# Mutations in a minibinder against a Planctomycetales Clan AA aspartic protease

The binder covers a surface made largely of β-strands on its target, a Clan AA aspartic protease from Planctomycetales. An exposed strand edge offers backbone hydrogen bonds, and beside it lies a mostly nonpolar patch with a polar rim. All structures and binding effects described here are computed rather than measured.

Target sequence: MNGIVDDSRRALVDLRVGRTESEQPSTITVWVDTAFDGFLVFPRTMIEDLGLDQEALAEAILADGRHVTLESYGCHVEWFGKTVAAQVIANEGQLPLLGTELLAEHRLVVDYAARTVALD

Starting binder sequence: GRLILRIKVKNKSIDEVARLIKEKFIELGGSPDNIRILEADEENRTLTVEFRDVEVSKIGHLMNIAQAAAN

Backbone model:
Amino acid sequence: MNGIVDDSRRALVDLRVGRTESEQPSTITVWVDTAFDGFLVFPRTMIEDLGLDQEALAEAILADGRHVTLESYGCHVEWFGKTVAAQVIANEGQLPLLGTELLAEHRLVVDYAARTVALD
Amino acid sequence: GRLILRIKVKNKSIDEVARLIKEKFIELGGSPDNIRILEADEENRTLTVEFRDVEVSKIGHLMNIAQAAAN
Repeated sequence: MNGIVDDSRRALVDLRVGRTESEQPSTITVWVDTAFDGFLVFPRTMIEDLGLDQEALAEAILADGRHVTLESYGCHVEWFGKTVAAQVIANEGQLPLLGTELLAEHRLVVDYAARTVALD
Repeated sequence: GRLILRIKVKNKSIDEVARLIKEKFIELGGSPDNIRILEADEENRTLTVEFRDVEVSKIGHLMNIAQAAAN
């Protein structure tokens, strides 16, 4: 699959995402994040628009006493000729993120000079 | 840090999911002393798991393991 590096130097690819395997998927532009060790992160409004169902809730108390809450939702992604079940973490950000759970087993090339992204 | 994870268990036995999560945690190098089942709620189909000594960078991975076991 191919993508672009945008004017803000974000490596972007398009994913086809649906609630179930049988639903017509939506095309979602995602920011490739090699520092994220999950599947996907979507803004809450996108999760609502896609009608995704919540599957997990995590509450963490960090070493410094901060409380963090993470909500996880289920979706399906068209991925290299197959439909893959994936988990979506909700956040308050503007851009969806693509993590290493989907990038594993693939080669990622980001060419900032040519402004191209290749994932194979 | 300390992570409390509450997950929905759809069609599997909650006891089996709890056992599988523990097995996967230990397979990945986790200590048995750092994972505990806090609650198994058959009525609401939810399982609550505590992980101790969890780095913030590992939270997403632990959620993925637990969700895969529950699905």

The binder's first strand pairs with the target edge from Glu55 to Ile61. Its second helix lies across target Phe39, Leu70, Ser72 and Ile89. Each trial modifies the running best, initially this starting design.

## Trial 1: R2I

According to the model, R2I likely has no appreciable effect on binding. Binder Arg2, in the first strand, hydrogen-bonds to target Ile61 backbone to backbone, and isoleucine does the same. The starting design remains the running best.

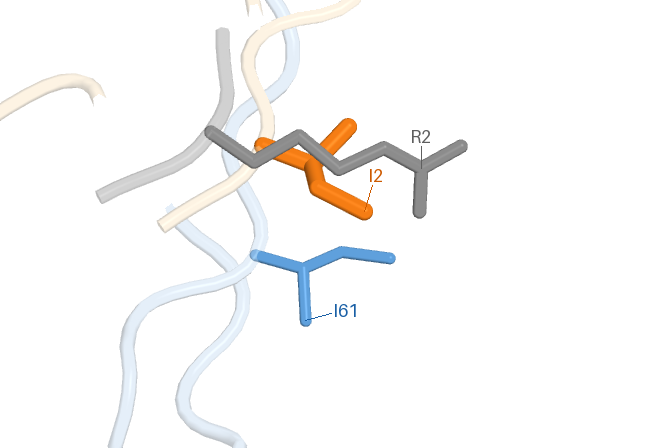
R2I beside target Ile61, with the old side chain gray, the new one orange and the target residue blue. Here and below, any dashes link polar atoms that lie close in one sampled model; the description keeps to bonds found in a majority of the models.

## Trial 2: L3V and G60A

The binder bearing L3V and G60A is predicted to engage the target more tightly than the running best does. In the strand, Val3 only grazes target Ala58 and Ala60, against which Leu3 rests. In the helix, the new alanine just reaches target Phe36 and Leu70, while binder Met63 gains target Ala56 and Leu57. Alanine may also steady the helix, but neither mutation is tested alone. Both are carried forward.

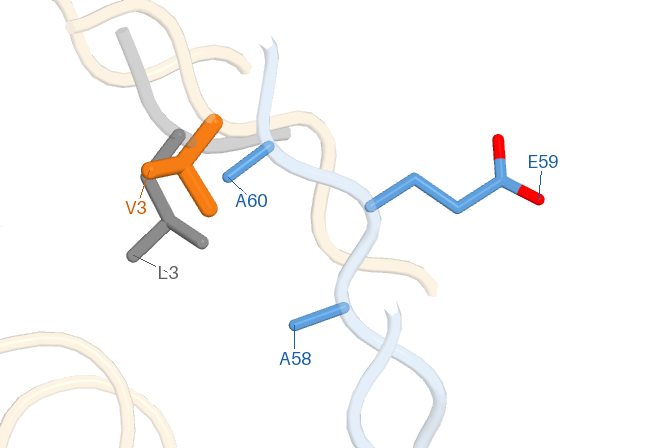
L3V with target Ala58, Glu59 and Ala60.

## Trial 3: R6T

With R6T installed, the design is expected to be a superior binder. This strand position keeps its backbone hydrogen bond to target Leu57, so the contacts do not explain the gain. Threonine's preference for β-structure may help hold the strand in its pairing shape. R6T is kept.

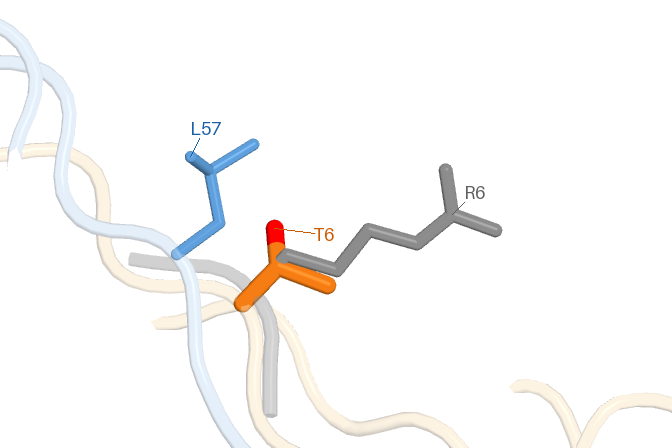
R6T beside target Leu57.

## Trial 4: N64V

For N64V, predicted binding improves. Binder Asn64, in the second helix, lies against target Phe39, and valine keeps that contact while adding target Gln87 and Glu101. A compact nonpolar group plausibly suits the aromatic ring better than an amide that must shed water. N64V joins the running best.

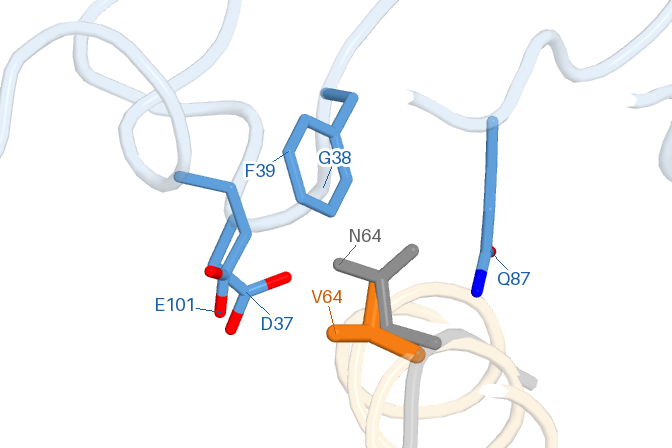
N64V among target Asp37, Gly38, Phe39, Gln87 and Glu101.

## Trial 5: T6R and M63S

In the variant with T6R and M63S, modelled recognition of the target is far poorer. No reliable bound arrangement emerges. Binder Met63 normally reaches from the helix to target Ala56, Leu57, Ala58, Leu70, Ser72 and Ile89, a space that small, polar serine probably cannot fill. T6R also undoes an earlier gain, so the loss may be shared. Both are discarded.

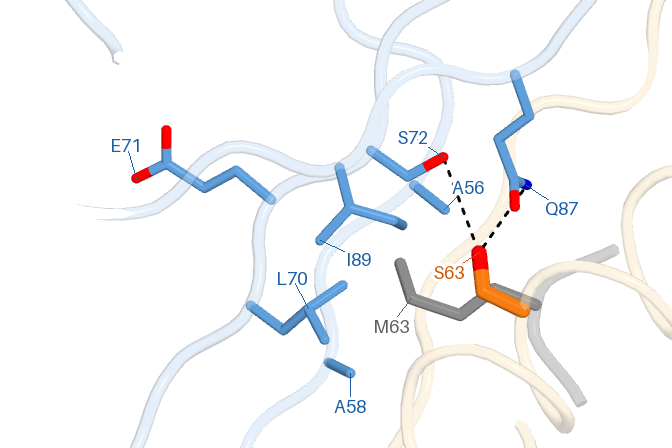
M63S with nearby target residues, including Ala58, Leu70, Ser72 and Ile89.

## Trial 6: R2I and I59M

Given R2I and I59M, the binder will likely bind the target worse. Position 2 retains its backbone bond. In the helix, Ile59 contacts target Leu70, and methionine extends to target Ala58, Glu59, Ala60 and Val68 as well. Binder His61, however, loses a hydrogen bond to target Glu101. Broader contact is no guarantee of a better prediction, and the pair is dropped.

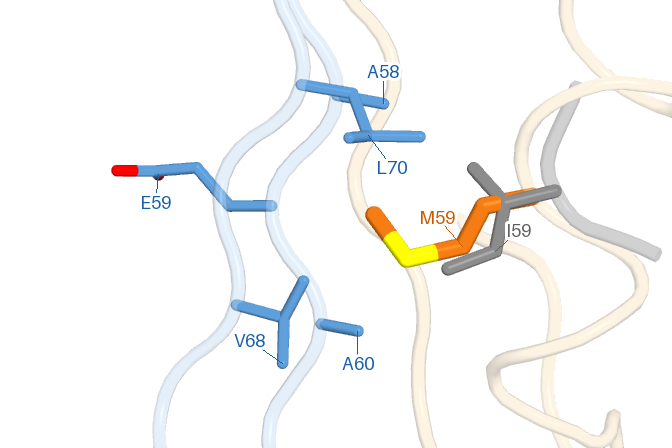
I59M with target Ala58, Glu59, Ala60, Val68 and Leu70.

## Trial 7: R2K and M63L

The model suggests that R2K and M63L together leave binding about the same. Lysine preserves the backbone bond to target Ile61. Leucine covers less than methionine but still meets target Ala58, Ser72 and Ile89, so another bulky nonpolar side chain appears adequate at position 63. Neither is adopted.

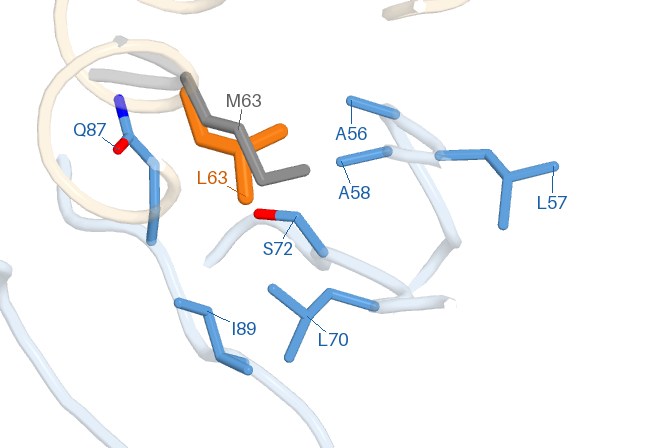
M63L with nearby target residues, including Ala58, Ser72 and Ile89.

## Trial 8: G1A and K8R

The binder bearing G1A and K8R is computed to hold the target about as tightly as the running best does. At one end of the strand, Ala1 firms up glycine's faint contact with target Leu62. At the other, Arg8 keeps the backbone bond to target Glu55 but loses lysine's packing against it. These small changes may cancel or simply matter little, and neither is retained.

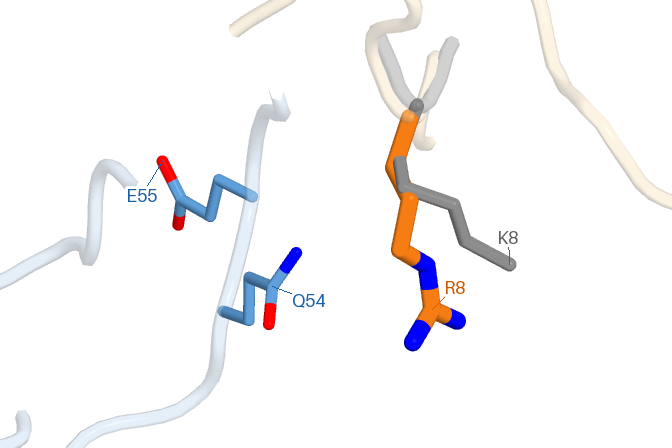
K8R beside target Gln54 and Glu55.

## Trial 9: V56R

With V56R in place, the design is predicted to be an equivalent binder. In the helix, arginine maintains valine's contact with target Leu62 and adds target Val68, perhaps through its aliphatic stem. Binder Lys8 and Met63 lose packing against target Glu55 and Leu57, respectively. The running best keeps Val56.

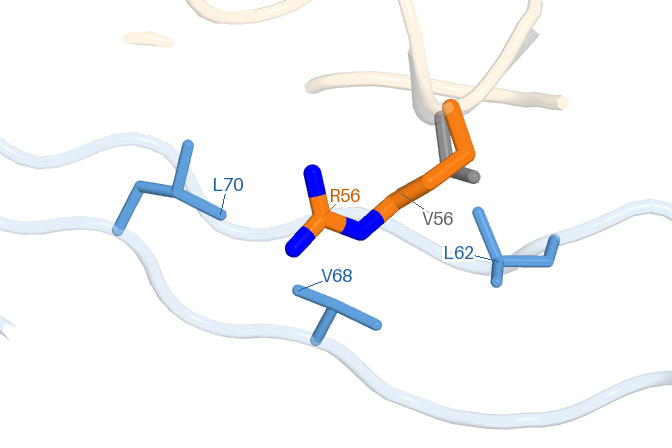
V56R with target Leu62, Val68 and Leu70.

## Trial 10: S57A

For S57A, computed binding deteriorates sharply. Binder Ser57, in the helix, only brushes target Asp37, and alanine has no persistent contact, which hardly explains so large a loss. Elsewhere, binder Lys10 loses its salt bridge to target Glu55, Lys8 its packing on that glutamate, and binder Ala60 its packing on target Phe36. The serine may therefore help position the binder indirectly, and it stays.

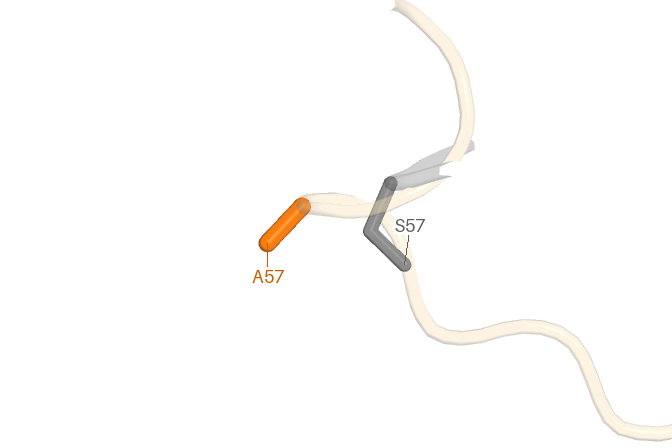
S57A, with no target residue near enough to be drawn.

## Trial 11: V3L, K8Q and A60F

In the variant with V3L, K8Q and A60F, predicted recognition of the target is better. Leu3 restores close contact with target Ala58 and Ala60, and Gln8 meets target Glu55 much as lysine does. Where binder Ala60 rests only on target Phe36, phenylalanine also covers target Leu70 and Ile89. Binder Val64 gains a backbone hydrogen bond to target Gln87, although Ile7, Ile59 and Met63 of the binder lose some packing. Filling the nonpolar patch with a ring is a plausible cause, but it is not isolated. All three are carried forward.

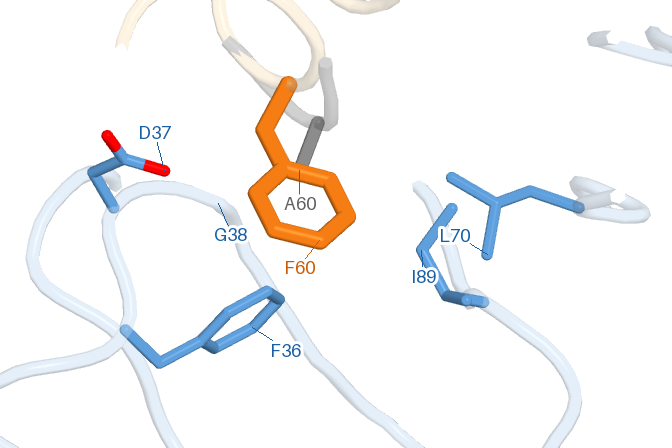
A60F among target Phe36, Asp37, Gly38, Leu70 and Ile89.

## Trial 12: T6S, I7P and Q67E

If the binder is given T6S, I7P and Q67E, it will likely bind far worse. The model cannot place it with confidence. Binder Ile7 makes little target contact, but proline lacks a backbone NH and may distort the pairing strand, while serine favors strands less than threonine. In the helix, Gln67 hydrogen-bonds to target Glu55 and Ser72, so glutamate would bring like charges together. Any of these could contribute, and none is kept.

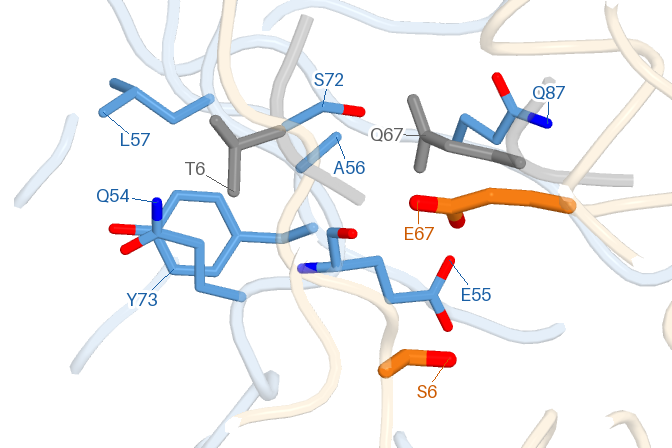
Q67E and T6S laid onto the earlier design's pose, near target Glu55, Leu57, Ser72 and Gln87.

## Trial 13: R2I

From what the model says, R2I likely diminishes binding in the present running best. The backbone bond to target Ile61 persists, leaving the loss unexplained by contacts. Because the same mutation is neutral in the starting design, its effect seems to depend on the surrounding sequence. Arg2 stays.

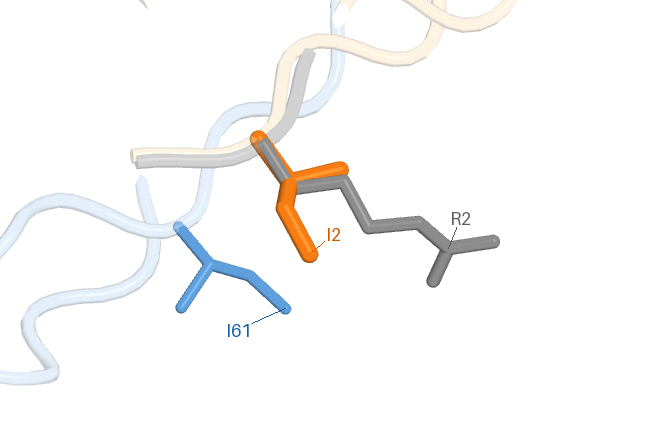
R2I beside target Ile61.

## Trial 14: R2I and I59M

The binder bearing R2I and I59M is expected to engage the target less tightly than the running best does. Ile2 adds packing against target Ile61. Met59 settles on target Ala60, which Ile59 only skims, while binder Leu3 loses target Ala58. Since R2I alone is also unfavorable, the methionine need not be responsible. The pair is set aside.

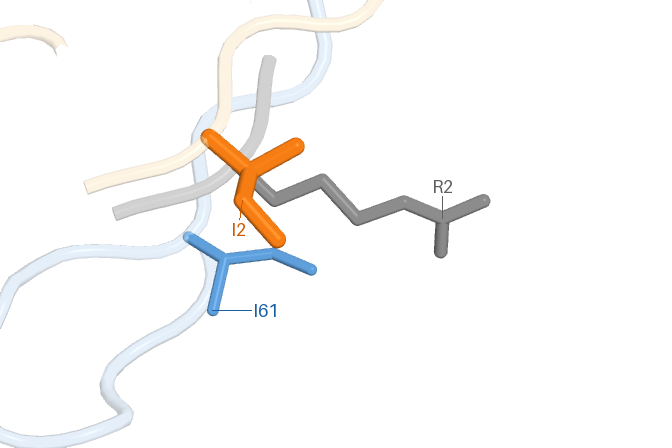
R2I in the double variant, with target Ile61.

## Trial 15: R2I and N11L

With R2I and N11L installed, the design is modelled as a greatly inferior binder. Position 2 keeps its backbone bond, and loop position 11 has no lasting target contact with either side chain. Binder Val64 nevertheless loses its hydrogen bond and packing with target Gln87. The drop exceeds that of R2I alone, perhaps because leucine alters the loop and shifts the binder. Neither is kept.

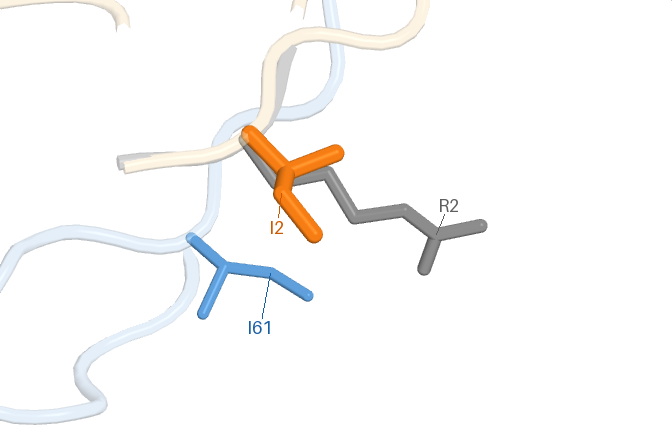
R2I next to target Ile61.

## Trial 16: R2I and I21V

For R2I with I21V, predicted binding deteriorates steeply. The backbone bond at position 2 survives, and neither residue at position 21, in the first helix, engages the target. Binder Val64 again loses target Gln87, which instead hydrogen-bonds with binder Met63, and binder Gln67 trades packing on target Ala56 for Glu55. The smaller valine may disturb the binder's internal packing. Both mutations are rejected.

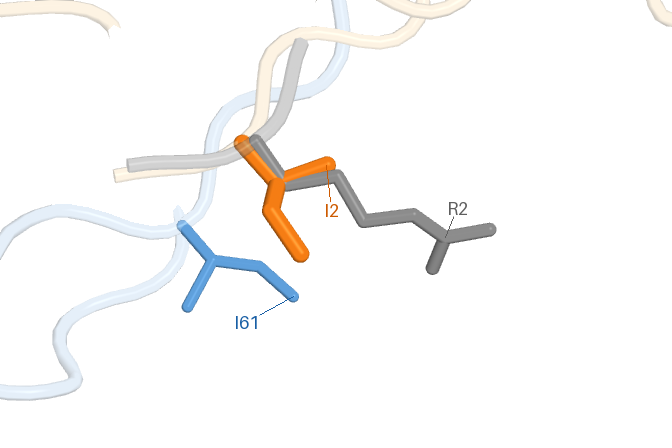
R2I and the neighboring target Ile61.

## Trial 17: R2K, L3A and L5N

In the variant with R2K, L3A and L5N, computed recognition is far poorer. No dependable complex is obtained. In the running best, Leu3 lies on target Ala58 and Ala60, and Leu5 on target Ala58. Shortening one and making the other polar probably strips nonpolar cover from the paired strands, although the effects cannot be separated from each other or from R2K. The running best stands.

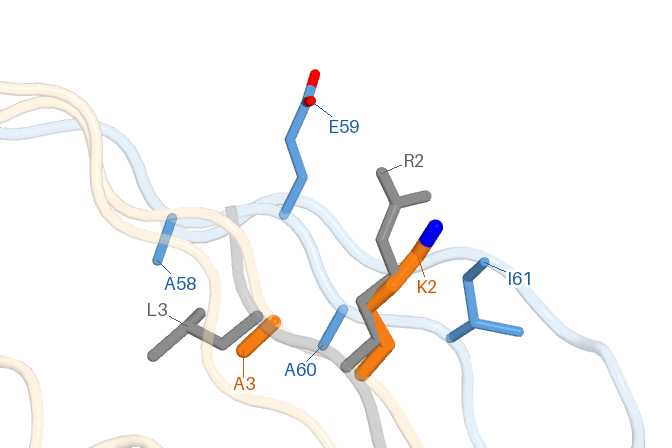
R2K and L3A along target Ala58, Glu59, Ala60 and Ile61.

## Trial 18: I7L and I59M

Given I7L and I59M, the binder will likely bind the target better. Leu7, like isoleucine, only grazes target Glu55 and Ala56, while Met59 makes firmer contact with target Ala60. Binder Arg2 gains packing on target Ile61, and binder Gln67 adds packing on target Glu55 and a hydrogen bond to the target Tyr73 backbone. Binder Leu3, Val56 and Met63 lose target Ala58, Leu62 and Ile89, respectively. The interface appears to resettle, and neither mutation can be credited alone. Both are kept.

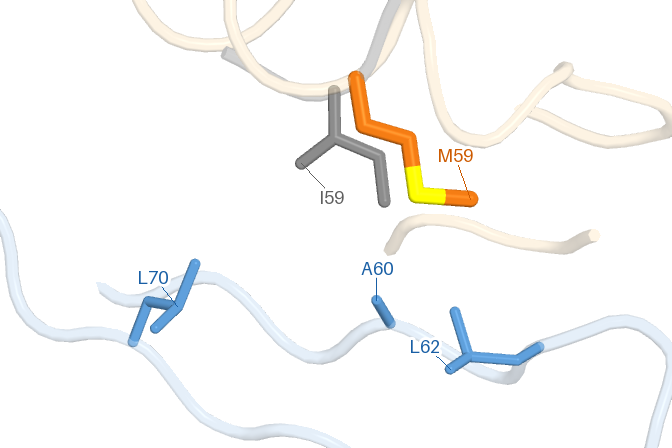
I59M with target Ala60, Leu62 and Leu70.

## The design with R6T, I7L, K8Q, I59M, G60F and N64V

The trial 18 variant is the overall best. It is predicted to bind far better than the starting design, and its interface is modelled with confidence.

Final binder sequence: GRLILTLQVKNKSIDEVARLIKEKFIELGGSPDNIRILEADEENRTLTVEFRDVEVSKMFHLMVIAQAAAN

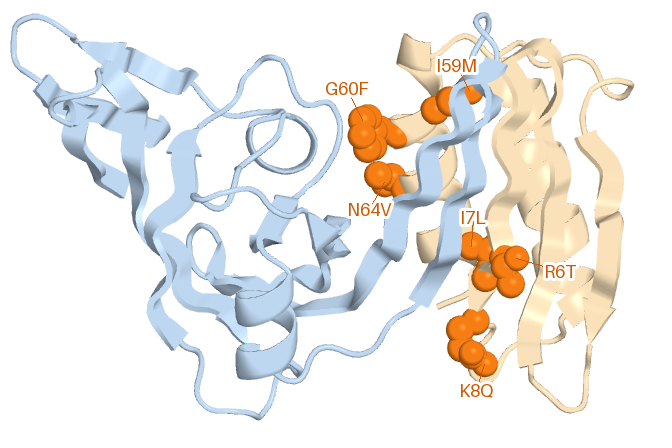
The whole final complex, with the target pale blue, the binder pale orange and side chains that differ from the start as orange spheres.

## What the target wants from a binder

The predictions favor a regular strand whose positions 2, 4, 6 and 8 pair with the backbone of target Ile61, Glu59, Leu57 and Glu55. Threonine is preferred to arginine at 6, leucines at 3 and 5 cover the target's alanines, and binder Lys10 complements target Glu55.

On the helix, they favor nonpolar side chains: methionine or leucine at 63, valine at 64 against target Phe39 and, in the combinations tested, methionine at 59 and phenylalanine at 60. At the rim, binder His61 hydrogen-bonds to target Glu101, and binder Gln67 to target Glu55, Ser72 and Tyr73.

They disfavor alanine at 57 and, in the later design, isoleucine at 2. Combined mutations also argue against proline in the strand, small or polar residues at 3, 5 and 63, and a negative charge at 67. Positions away from the interface need care too, since N11L and I21V each deepen the predicted loss seen with R2I.